Substitutions in a nanobody directed at an NTF2 family protein

The target was a nuclear transport factor 2 (NTF2) family protein from Acidobacteriaceae.

Target sequence: MVPSNLAANWIASWNSHDLDRVLAFYTDDFEMSSPHIVNIMGEPSGTLYGKPAIRAYWERAMGLFPGLHFTLETVYTGANSVVICYTNQAGRRCGEILFFNDEGKCFRSAGHYE

Starting nanobody, numbered sequentially along the chain: QVQLQESGGGLVQPGGSLTLSCAASGYDFGMLVIGWFRQAPGKENEGVAAIGLVGNLDTYADSVKGRFTISRDNAKDTVYLRMNSLKPEDTAIYYCASGEFFTLDPEDYDYWGQGTQVTVSS

The two are predicted to dock like this:
Amino acid sequence: MVPSNLAANWIASWNSHDLDRVLAFYTDDFEMSSPHIVNIMGEPSGTLYGKPAIRAYWERAMGLFPGLHFTLETVYTGANSVVICYTNQAGRRCGEILFFNDEGKCFRSAGHYE
Amino acid sequence: QVQLQESGGGLVQPGGSLTLSCAASGYDFGMLVIGWFRQAPGKENEGVAAIGLVGNLDTYADSVKGRFTISRDNAKDTVYLRMNSLKPEDTAIYYCASGEFFTLDPEDYDYWGQGTQVTVSS
Repeated sequence: MVPSNLAANWIASWNSHDLDRVLAFYTDDFEMSSPHIVNIMGEPSGTLYGKPAIRAYWERAMGLFPGLHFTLETVYTGANSVVICYTNQAGRRCGEILFFNDEGKCFRSAGHYE
Repeated sequence: QVQLQESGGGLVQPGGSLTLSCAASGYDFGMLVIGWFRQAPGKENEGVAAIGLVGNLDTYADSVKGRFTISRDNAKDTVYLRMNSLKPEDTAIYYCASGEFFTLDPEDYDYWGQGTQVTVSS
């Protein structure tokens, strides 16, 4: 069962701008998909694998969005996943799905934008 | 606030060339793409070409591939649309727009210029 405070902690980690805190949620080889990966990293698939590549993407994104701030709106609970719904610093509604393994680490995630 | 200003429109004969410019200022965070769109009388707004401002990507509508080239000059904050081999069906008001997502769908663009007329006629 995913802890009830996971989404709040995920949001707080992003708002700290400390990528070590964010990456601690994930497995070393996790998959991340986002439409922002396409234009920020030039990757047409919109998907990256593993902490080194995804850290590079997140570092570049944070440089482009230095005022990053997420406000938690709601959370949907799946069997081994959650959807975190939040609003970003520009007022855009966002959704992030995170899939967890048996050890409670996220091995696959995807960002969605209104 | 992002401001976009098109220039370079005009009257040209079929087979001719024009280059449109889109000068951008006041960038907002999250403006990662510039797109060119056009609207002919009685037609819906359609995507022509788009270019990523950070990544090295561009895309074109099928109807303009091989004839139009989108490019950018980040030092001048300007995006260009070079239009060659122009046809009467290219006649339209051309708009530049900016947004976060790499797409030719006008609904995904947040900021729009005022437009510049291109007329292809003898």

All structures described here were computed, and the effect of each sequence change was inferred from those predictions rather than measured.

The first design combined F29N, G55Y, L57A and F102E. In the starting binder, the initial incumbent, Phe29 rested on target Phe65, Gly55 grazed target Asn39, Leu57 lay against target Val38 and Gly42, and Phe102 also met Val38. The binder bearing these substitutions was predicted to engage the target less tightly than the incumbent. It could not be placed reliably, so its contacts were unknown. Removing so much nonpolar surface may have contributed, but no substitution could be singled out.

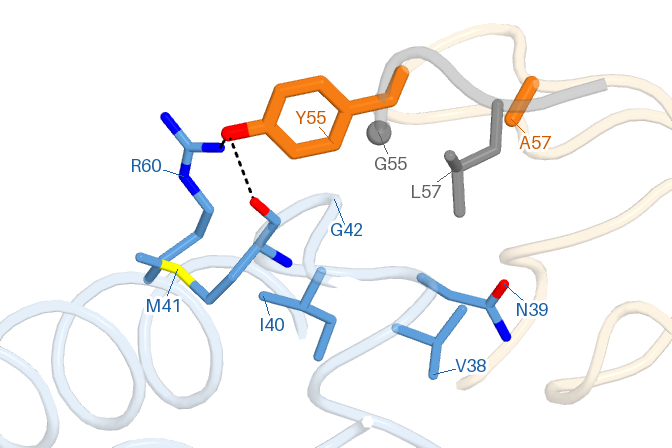
G55Y and L57A near target Val38, Asn39 and Gly42, with old side chains in gray, new ones in orange and target residues in blue. These views use one predicted model apiece and draw its polar contacts as dashes; the discussion ignores those that don't recur across predictions.

The next design carried E100Y alone. Binder Glu100, in CDR3, formed a salt bridge with target Arg92 and a backbone hydrogen bond to target Asn39. Predicted binding was greatly diminished, and no dependable pose emerged. Tyrosine gave up the charge and introduced a rigid ring that may have been hard to accommodate.

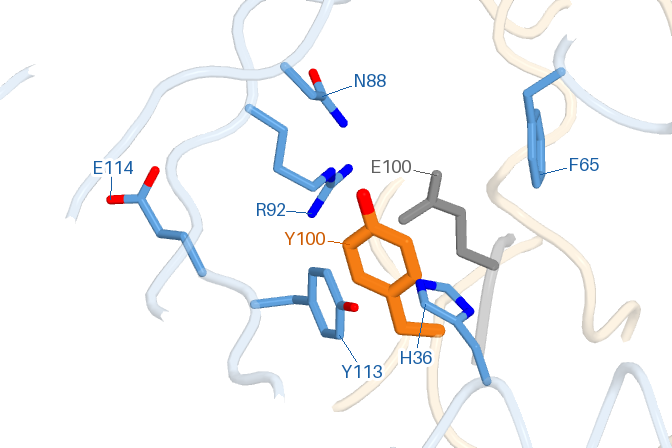
E100Y with target His36, Arg92 and Tyr113.

F29R and F102Q then replaced the binder's rings against target Phe65 and Val38, respectively. With this pair, the target was expected to be held about as tightly as before, and the incumbent stayed. Arg29 found no stable partner, while Gln102 only brushed target Val38 and Asn39. The contacts did not explain this tolerance, though it suggested that neither ring was indispensable in the starting design.

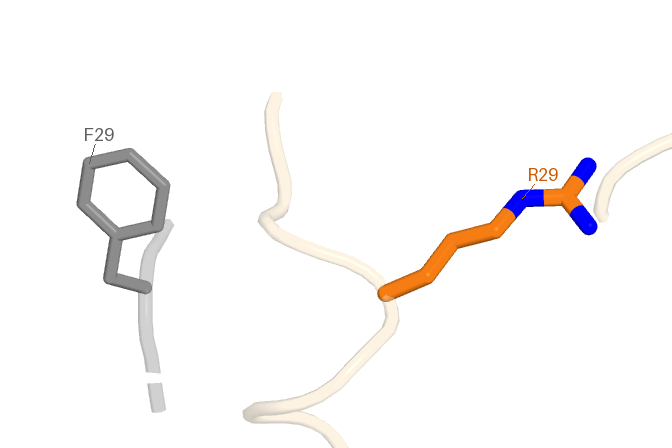
F29R, with the old binder laid onto the new pose and no target residue close enough to be drawn.

G55T and E100M altered the binder glycine beside target Asn39 and the glutamate paired with target Arg92. This binder was modelled as engaging the target less tightly than the incumbent. Its placement was uncertain, leaving the effect of a branched side chain at position 55 inseparable from that of the change at position 100.

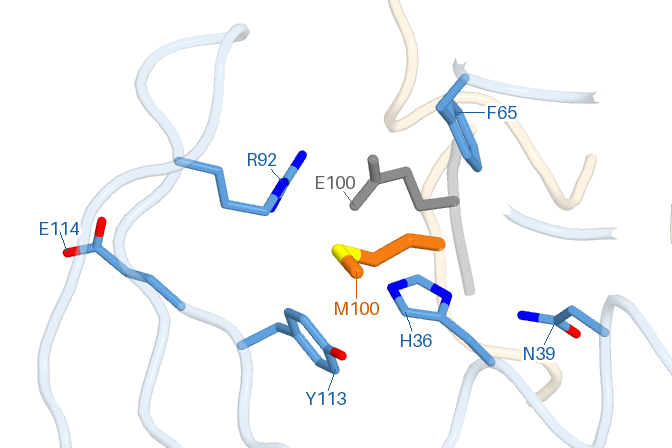
E100M with target His36, Asn39, Arg92 and Tyr113.

Another design paired G30T with L57G. Binder Gly30 had lightly touched target Phe65, and Leu57 had covered target Val38 and Gly42. Computed binding fell sharply, with no trustworthy pose. Stripping away the leucine side chain was a plausible cause, although threonine might also have restricted the CDR1 backbone.

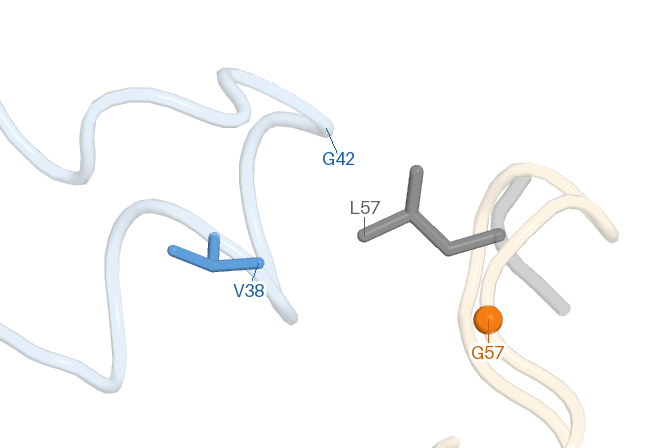
L57G with target Val38 and Gly42.

F29L, V54W, E100Q and F102Y came together, changing the binder residues that met target Phe65, Ile40, Arg92 and Val38, in that order. Were they adopted, the target would be held far more weakly, according to the prediction. The complex was too uncertain to interpret. Tryptophan might have crowded target Ile40, but any of the substitutions could have contributed.

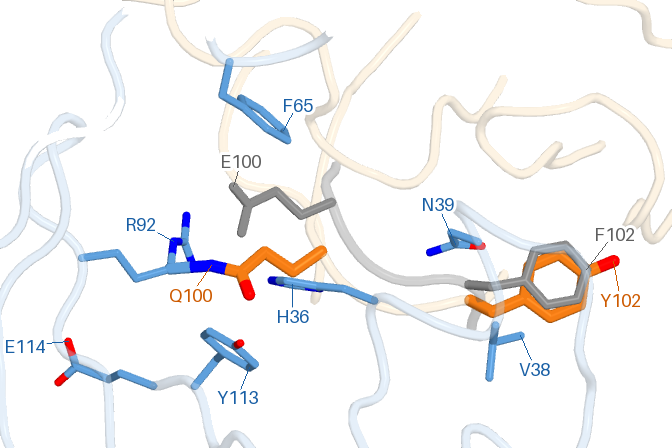
E100Q and F102Y with target Val38, Asn39 and Arg92.

The following design introduced F29M, G30D, G52T and G55A. Binder Phe29 lay on target Phe65, Gly30 and Gly55 skimmed target Phe65 and Asn39 respectively, and Gly52 had no consistent contact. The resulting binder was predicted to engage the target more tightly and became the incumbent, carrying all four substitutions forward. Met29 kept the Phe65 contact, Asp30 just reached target Arg92, Thr52 settled against Asn39, and Ala55 lightly touched the target stretch from Val38 to Gly42. Binder Val33 lost Asn39, and Leu57 lost Val38. Replacing glycines may have steadied the loops while adding modest contact surface, but the gain belonged to the group.

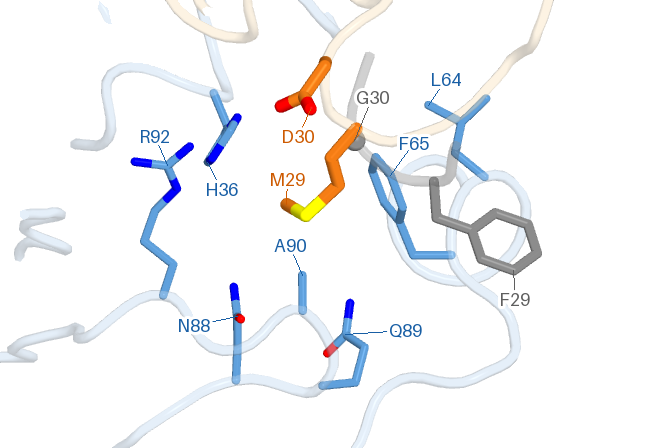
F29M and G30D with target His36, Phe65 and Arg92.

E100L was tested on this new background, where binder Glu100 touched target His36 as well as bonding to Arg92 and Asn39. Predicted binding was enhanced, and the substitution was kept. Leu100 preserved the backbone hydrogen bond to Asn39 and nestled among target Pro35, His36, Arg92 and Tyr113. Burying an aliphatic side chain among those rings and the arginine's hydrocarbon stem apparently outweighed the lost salt bridge. In hindsight, tyrosine's shape or polar tip seemed a likelier problem than its lack of charge, though the background had differed.

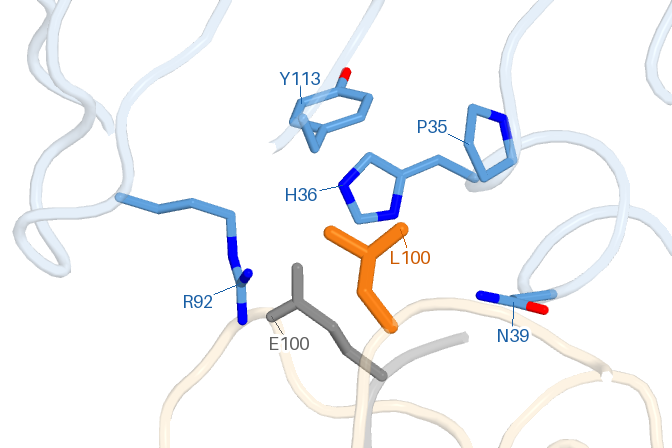
E100L with target Pro35, His36, Asn39, Arg92 and Tyr113.

D30V, M31K, L100D and D110Q followed. In the incumbent, binder Asp30 and Asp110 both formed salt bridges with target Arg92, Met31 had no regular partner, and Leu100 occupied the pocket beside target Pro35. With these substitutions, the target was expected to be held much more weakly. Val30 and Lys31 made no lasting contact, and Gln110 only grazed target Arg92 and Glu114. Asp100 bridged to Arg92 and kept the backbone bond to target Asn39 but lost the pocket contacts. An acid here seemingly could not compensate for the lost packing and the removal of the flanking acids.

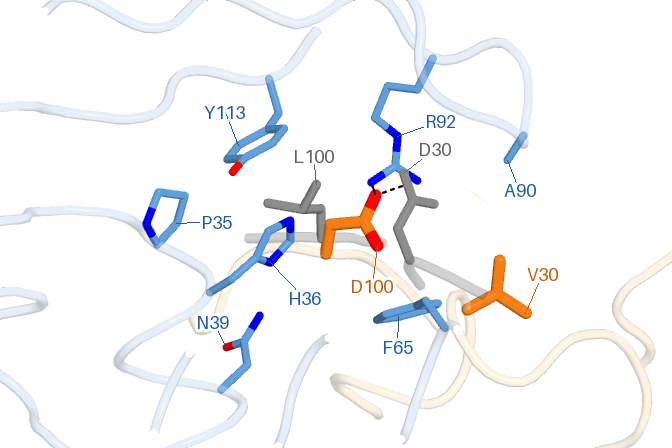
L100D and D30V with target Pro35, His36, Arg92 and Tyr113.

L32V and L57V shortened binder leucines, the first lying against target Asn39, Ile40 and Phe65, the second against target Gly42. The binder bearing both was predicted to engage the target far less tightly than the incumbent. Val32 retained only a faint touch on Asn39, and Val57 on Gly42. Elsewhere, binder Leu100, Phe101 and Asp110 lost target His36, Tyr113 and Arg92, respectively. Valine probably lacked the necessary reach at one or both sites, loosening the wider interface.

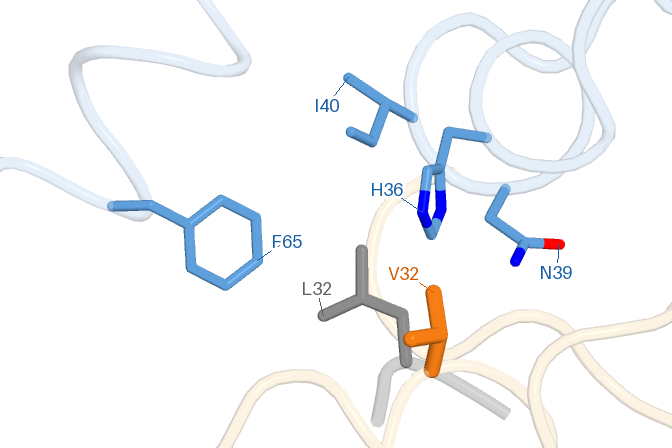
L32V with target His36, Asn39, Ile40 and Phe65.

M31N and L100M changed a binder methionine without steady contacts and the leucine among target Pro35, His36, Arg92 and Tyr113. Computed binding was greatly enhanced, and both substitutions passed into the incumbent. Met100 kept the same neighbors and the backbone bond to target Asn39, Asn31 lightly touched Arg92, and binder Met29 gained target Ile40. A flexible methionine may have fitted the pocket better, or asparagine may have reseated CDR1, but such small contact changes did not account for the size of the gain. Methionine at position 100 had fared poorly alongside G55T in the starting binder, so its value could depend on its surroundings.

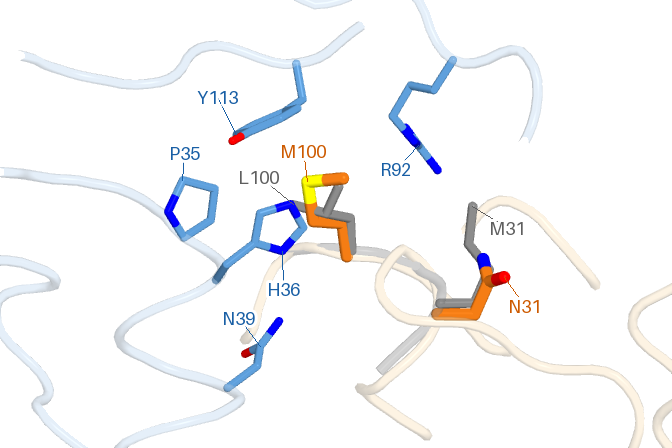
L100M and M31N with target Pro35, His36, Arg92 and Tyr113.

The next design combined L32F and F101D. Binder Leu32 contacted target Asn39, Ile40 and Phe65, while Phe101 lay against target Pro35 and Tyr113. Had these been adopted, the modelled hold on the target would have been far weaker. Phe32 gained target His36 but lost Ile40, and Asp101 scarcely reached Pro35. Binder Met29 also lost Ile40, and Asp110 lost its bridge to target Arg92. The larger ring may have displaced CDR1, while aspartate was probably a poor match for a surface of proline and tyrosine rings.

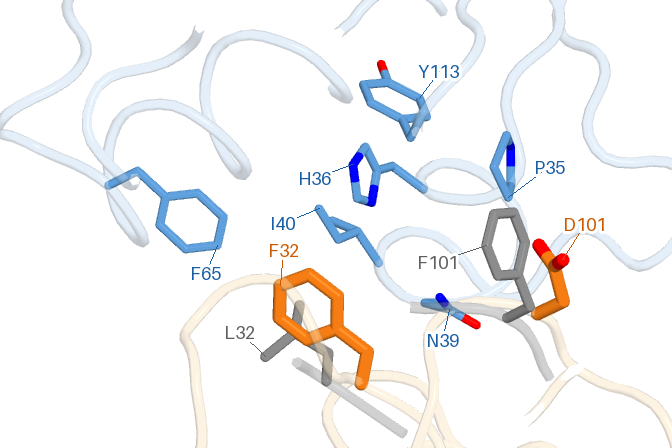
L32F and F101D with target Pro35, His36, Ile40, Phe65 and Tyr113.

V54I and F101I altered binder Val54, which touched target Ile40 and Leu64, and the ring against target Pro35 and Tyr113. This binder was expected to engage the target less tightly than the incumbent. Ile54 had the same partners as valine, whereas Ile101 kept Pro35 but lost Tyr113. That suggested position 101 needed an aromatic ring's reach as well as its nonpolar character, although a cost from Ile54 could not be excluded.

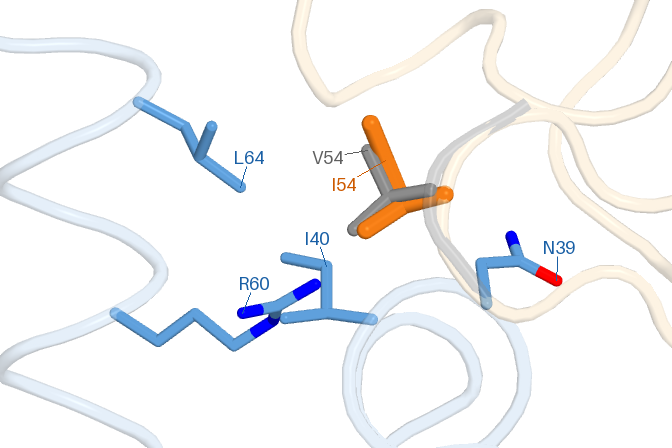
V54I with target Ile40 and Leu64.

M29W and A55W were then tested. Binder Met29 lay against target His36, Ile40 and Phe65, and Ala55 shared a backbone-to-backbone hydrogen bond with target Asn39. Predicted binding was much diminished. Trp29 added target Ala61 to its neighbors, and Trp55 lay against target Met41 and Gly42, hydrogen bonding to the Met41 backbone. However, the bond to Asn39 disappeared, and binder Val54 lost target Leu64. The added bulk may have pushed CDR2 out of position despite creating new contacts.

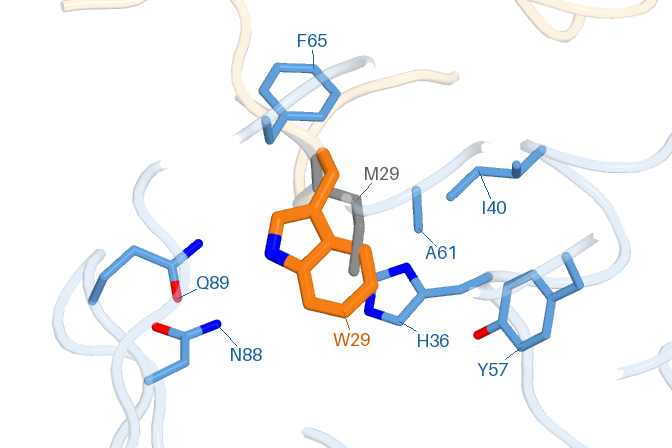
M29W with target His36, Ile40, Ala61 and Phe65.

T52A and F101N replaced the binder threonine against target Asn39 and the phenylalanine against target Pro35 and Tyr113. With both in place, the target was predicted to be held far more weakly. Ala52 still met Asn39, and binder Asp30 gained a hydrogen bond to target His36, but Asn101 merely brushed Pro35. Losing the ring was the likelier cause, in keeping with the aspartate and isoleucine designs, though none changed position 101 alone.

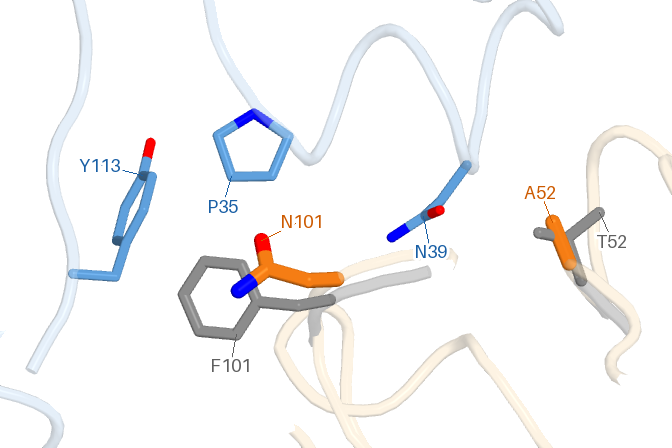
F101N and T52A with target Pro35, Asn39 and Tyr113.

F102V, on its own, shrank the binder side chain covering target Val38. The binder bearing it was computed to engage the target less tightly than the incumbent. Val102 only skimmed target Val38 and Asn39, and a new hydrogen bond from binder Asp30 to target His36 did not make up the difference. The ring's coverage of Val38 appeared useful in this background, even though glutamine had been tolerated alongside F29R in the starting one.

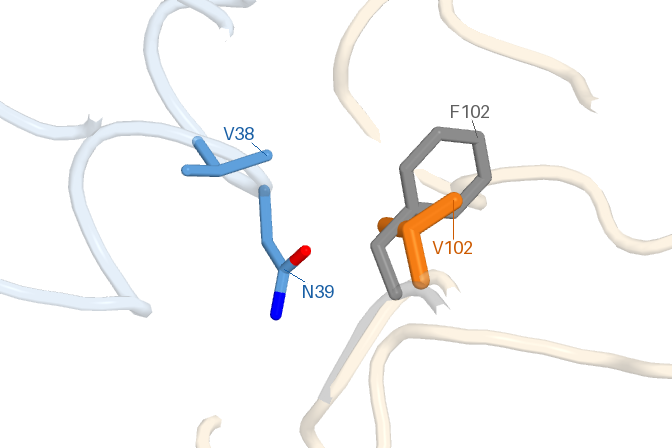
F102V with target Val38 and Asn39.

D30V and N31R changed adjacent CDR1 residues. Binder Asp30 hydrogen bonded to target Asn88 and formed a salt bridge with target Arg92, which Asn31 lightly touched. Modelled binding dropped steeply. Val30 shifted against target His36 and Tyr113, while Arg31 bonded to the backbone of target Glu114 but brought its positive charge close to Arg92. Binder Asp28 picked up a bridge to Arg92, yet Met29 lost target His36 and Ile40, and Met100 lost His36. Trading an acid for a nearby base probably disrupted the arrangement around Arg92, echoing the earlier design containing D30V and M31K.

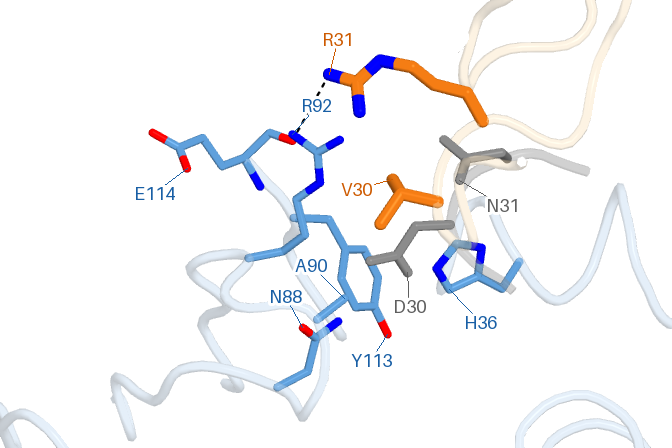
D30V and N31R with target His36, Asn88, Arg92 and Glu114.

M29F and N31Y replaced the binder methionine against target His36, Ile40 and Phe65 and the asparagine near target Arg92. Were this pair adopted, the predicted hold on the target would be weaker. Phe29 kept methionine's partners and added target Ala61, and Tyr31 hydrogen bonded to Arg92. These contacts did not explain the decline, although, as in the tryptophan design, a rigid ring at position 29 may have fitted less comfortably.

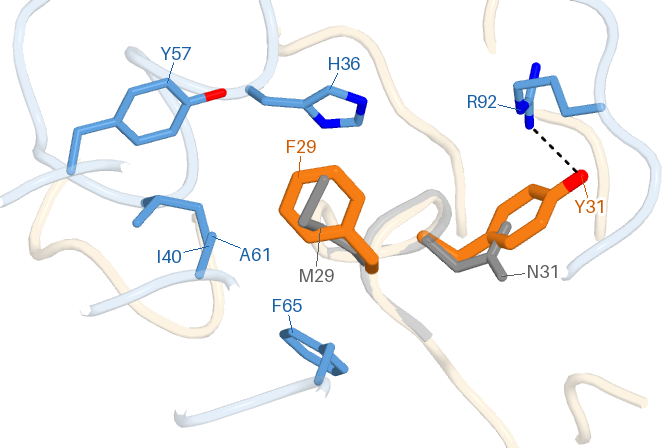
M29F and N31Y with target His36, Ile40, Phe65 and Arg92.

The best design overall was the incumbent established by M31N and L100M, which differed from the start by F29M, G30D, M31N, G52T, G55A and E100M. It was predicted to bind far better than the starting nanobody, with a confidently modelled interface.

Final sequence: QVQLQESGGGLVQPGGSLTLSCAASGYDMDNLVIGWFRQAPGKENEGVAAITLVANLDTYADSVKGRFTISRDNAKDTVYLRMNSLKPEDTAIYYCASGMFFTLDPEDYDYWGQGTQVTVSS

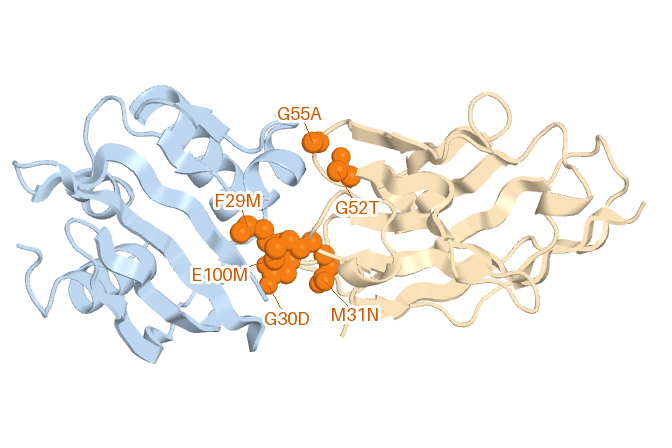
The whole final complex, with the target in pale blue, the binder in pale orange and side chains that differ from the start as orange spheres.

The predictions favored nonpolar side chains of well-matched size around the target's Pro35 to Gly42 segment. Binder position 100 did best with methionine or leucine among target Pro35, His36, Arg92 and Tyr113, keeping its backbone bond to target Asn39. Phenylalanine was preferred at position 101, against Pro35 and Tyr113, and at position 102, over target Val38. Binder Met29 and Leu32 covered target Ile40 and Phe65. In CDR2, the favored set was Thr52 against Asn39, Val54 against target Ile40 and Leu64, a small Ala55 bonded to the Asn39 backbone, and Leu57 over target Val38 and Gly42. Charge appeared most useful beside the pocket, where binder Asp30 and Asp110 paired with target Arg92, accompanied by a neutral Asn31.

The predictions disfavored tyrosine or an acid at binder position 100, small polar residues at 101, valine at 102, a base at 31 combined with loss of Asp30, shortened side chains at 32 and 57, and bulky rings at 29, 32 and 55. Only positions 100 and 102 were varied alone, so the other preferences rested on combined substitutions and were less certain.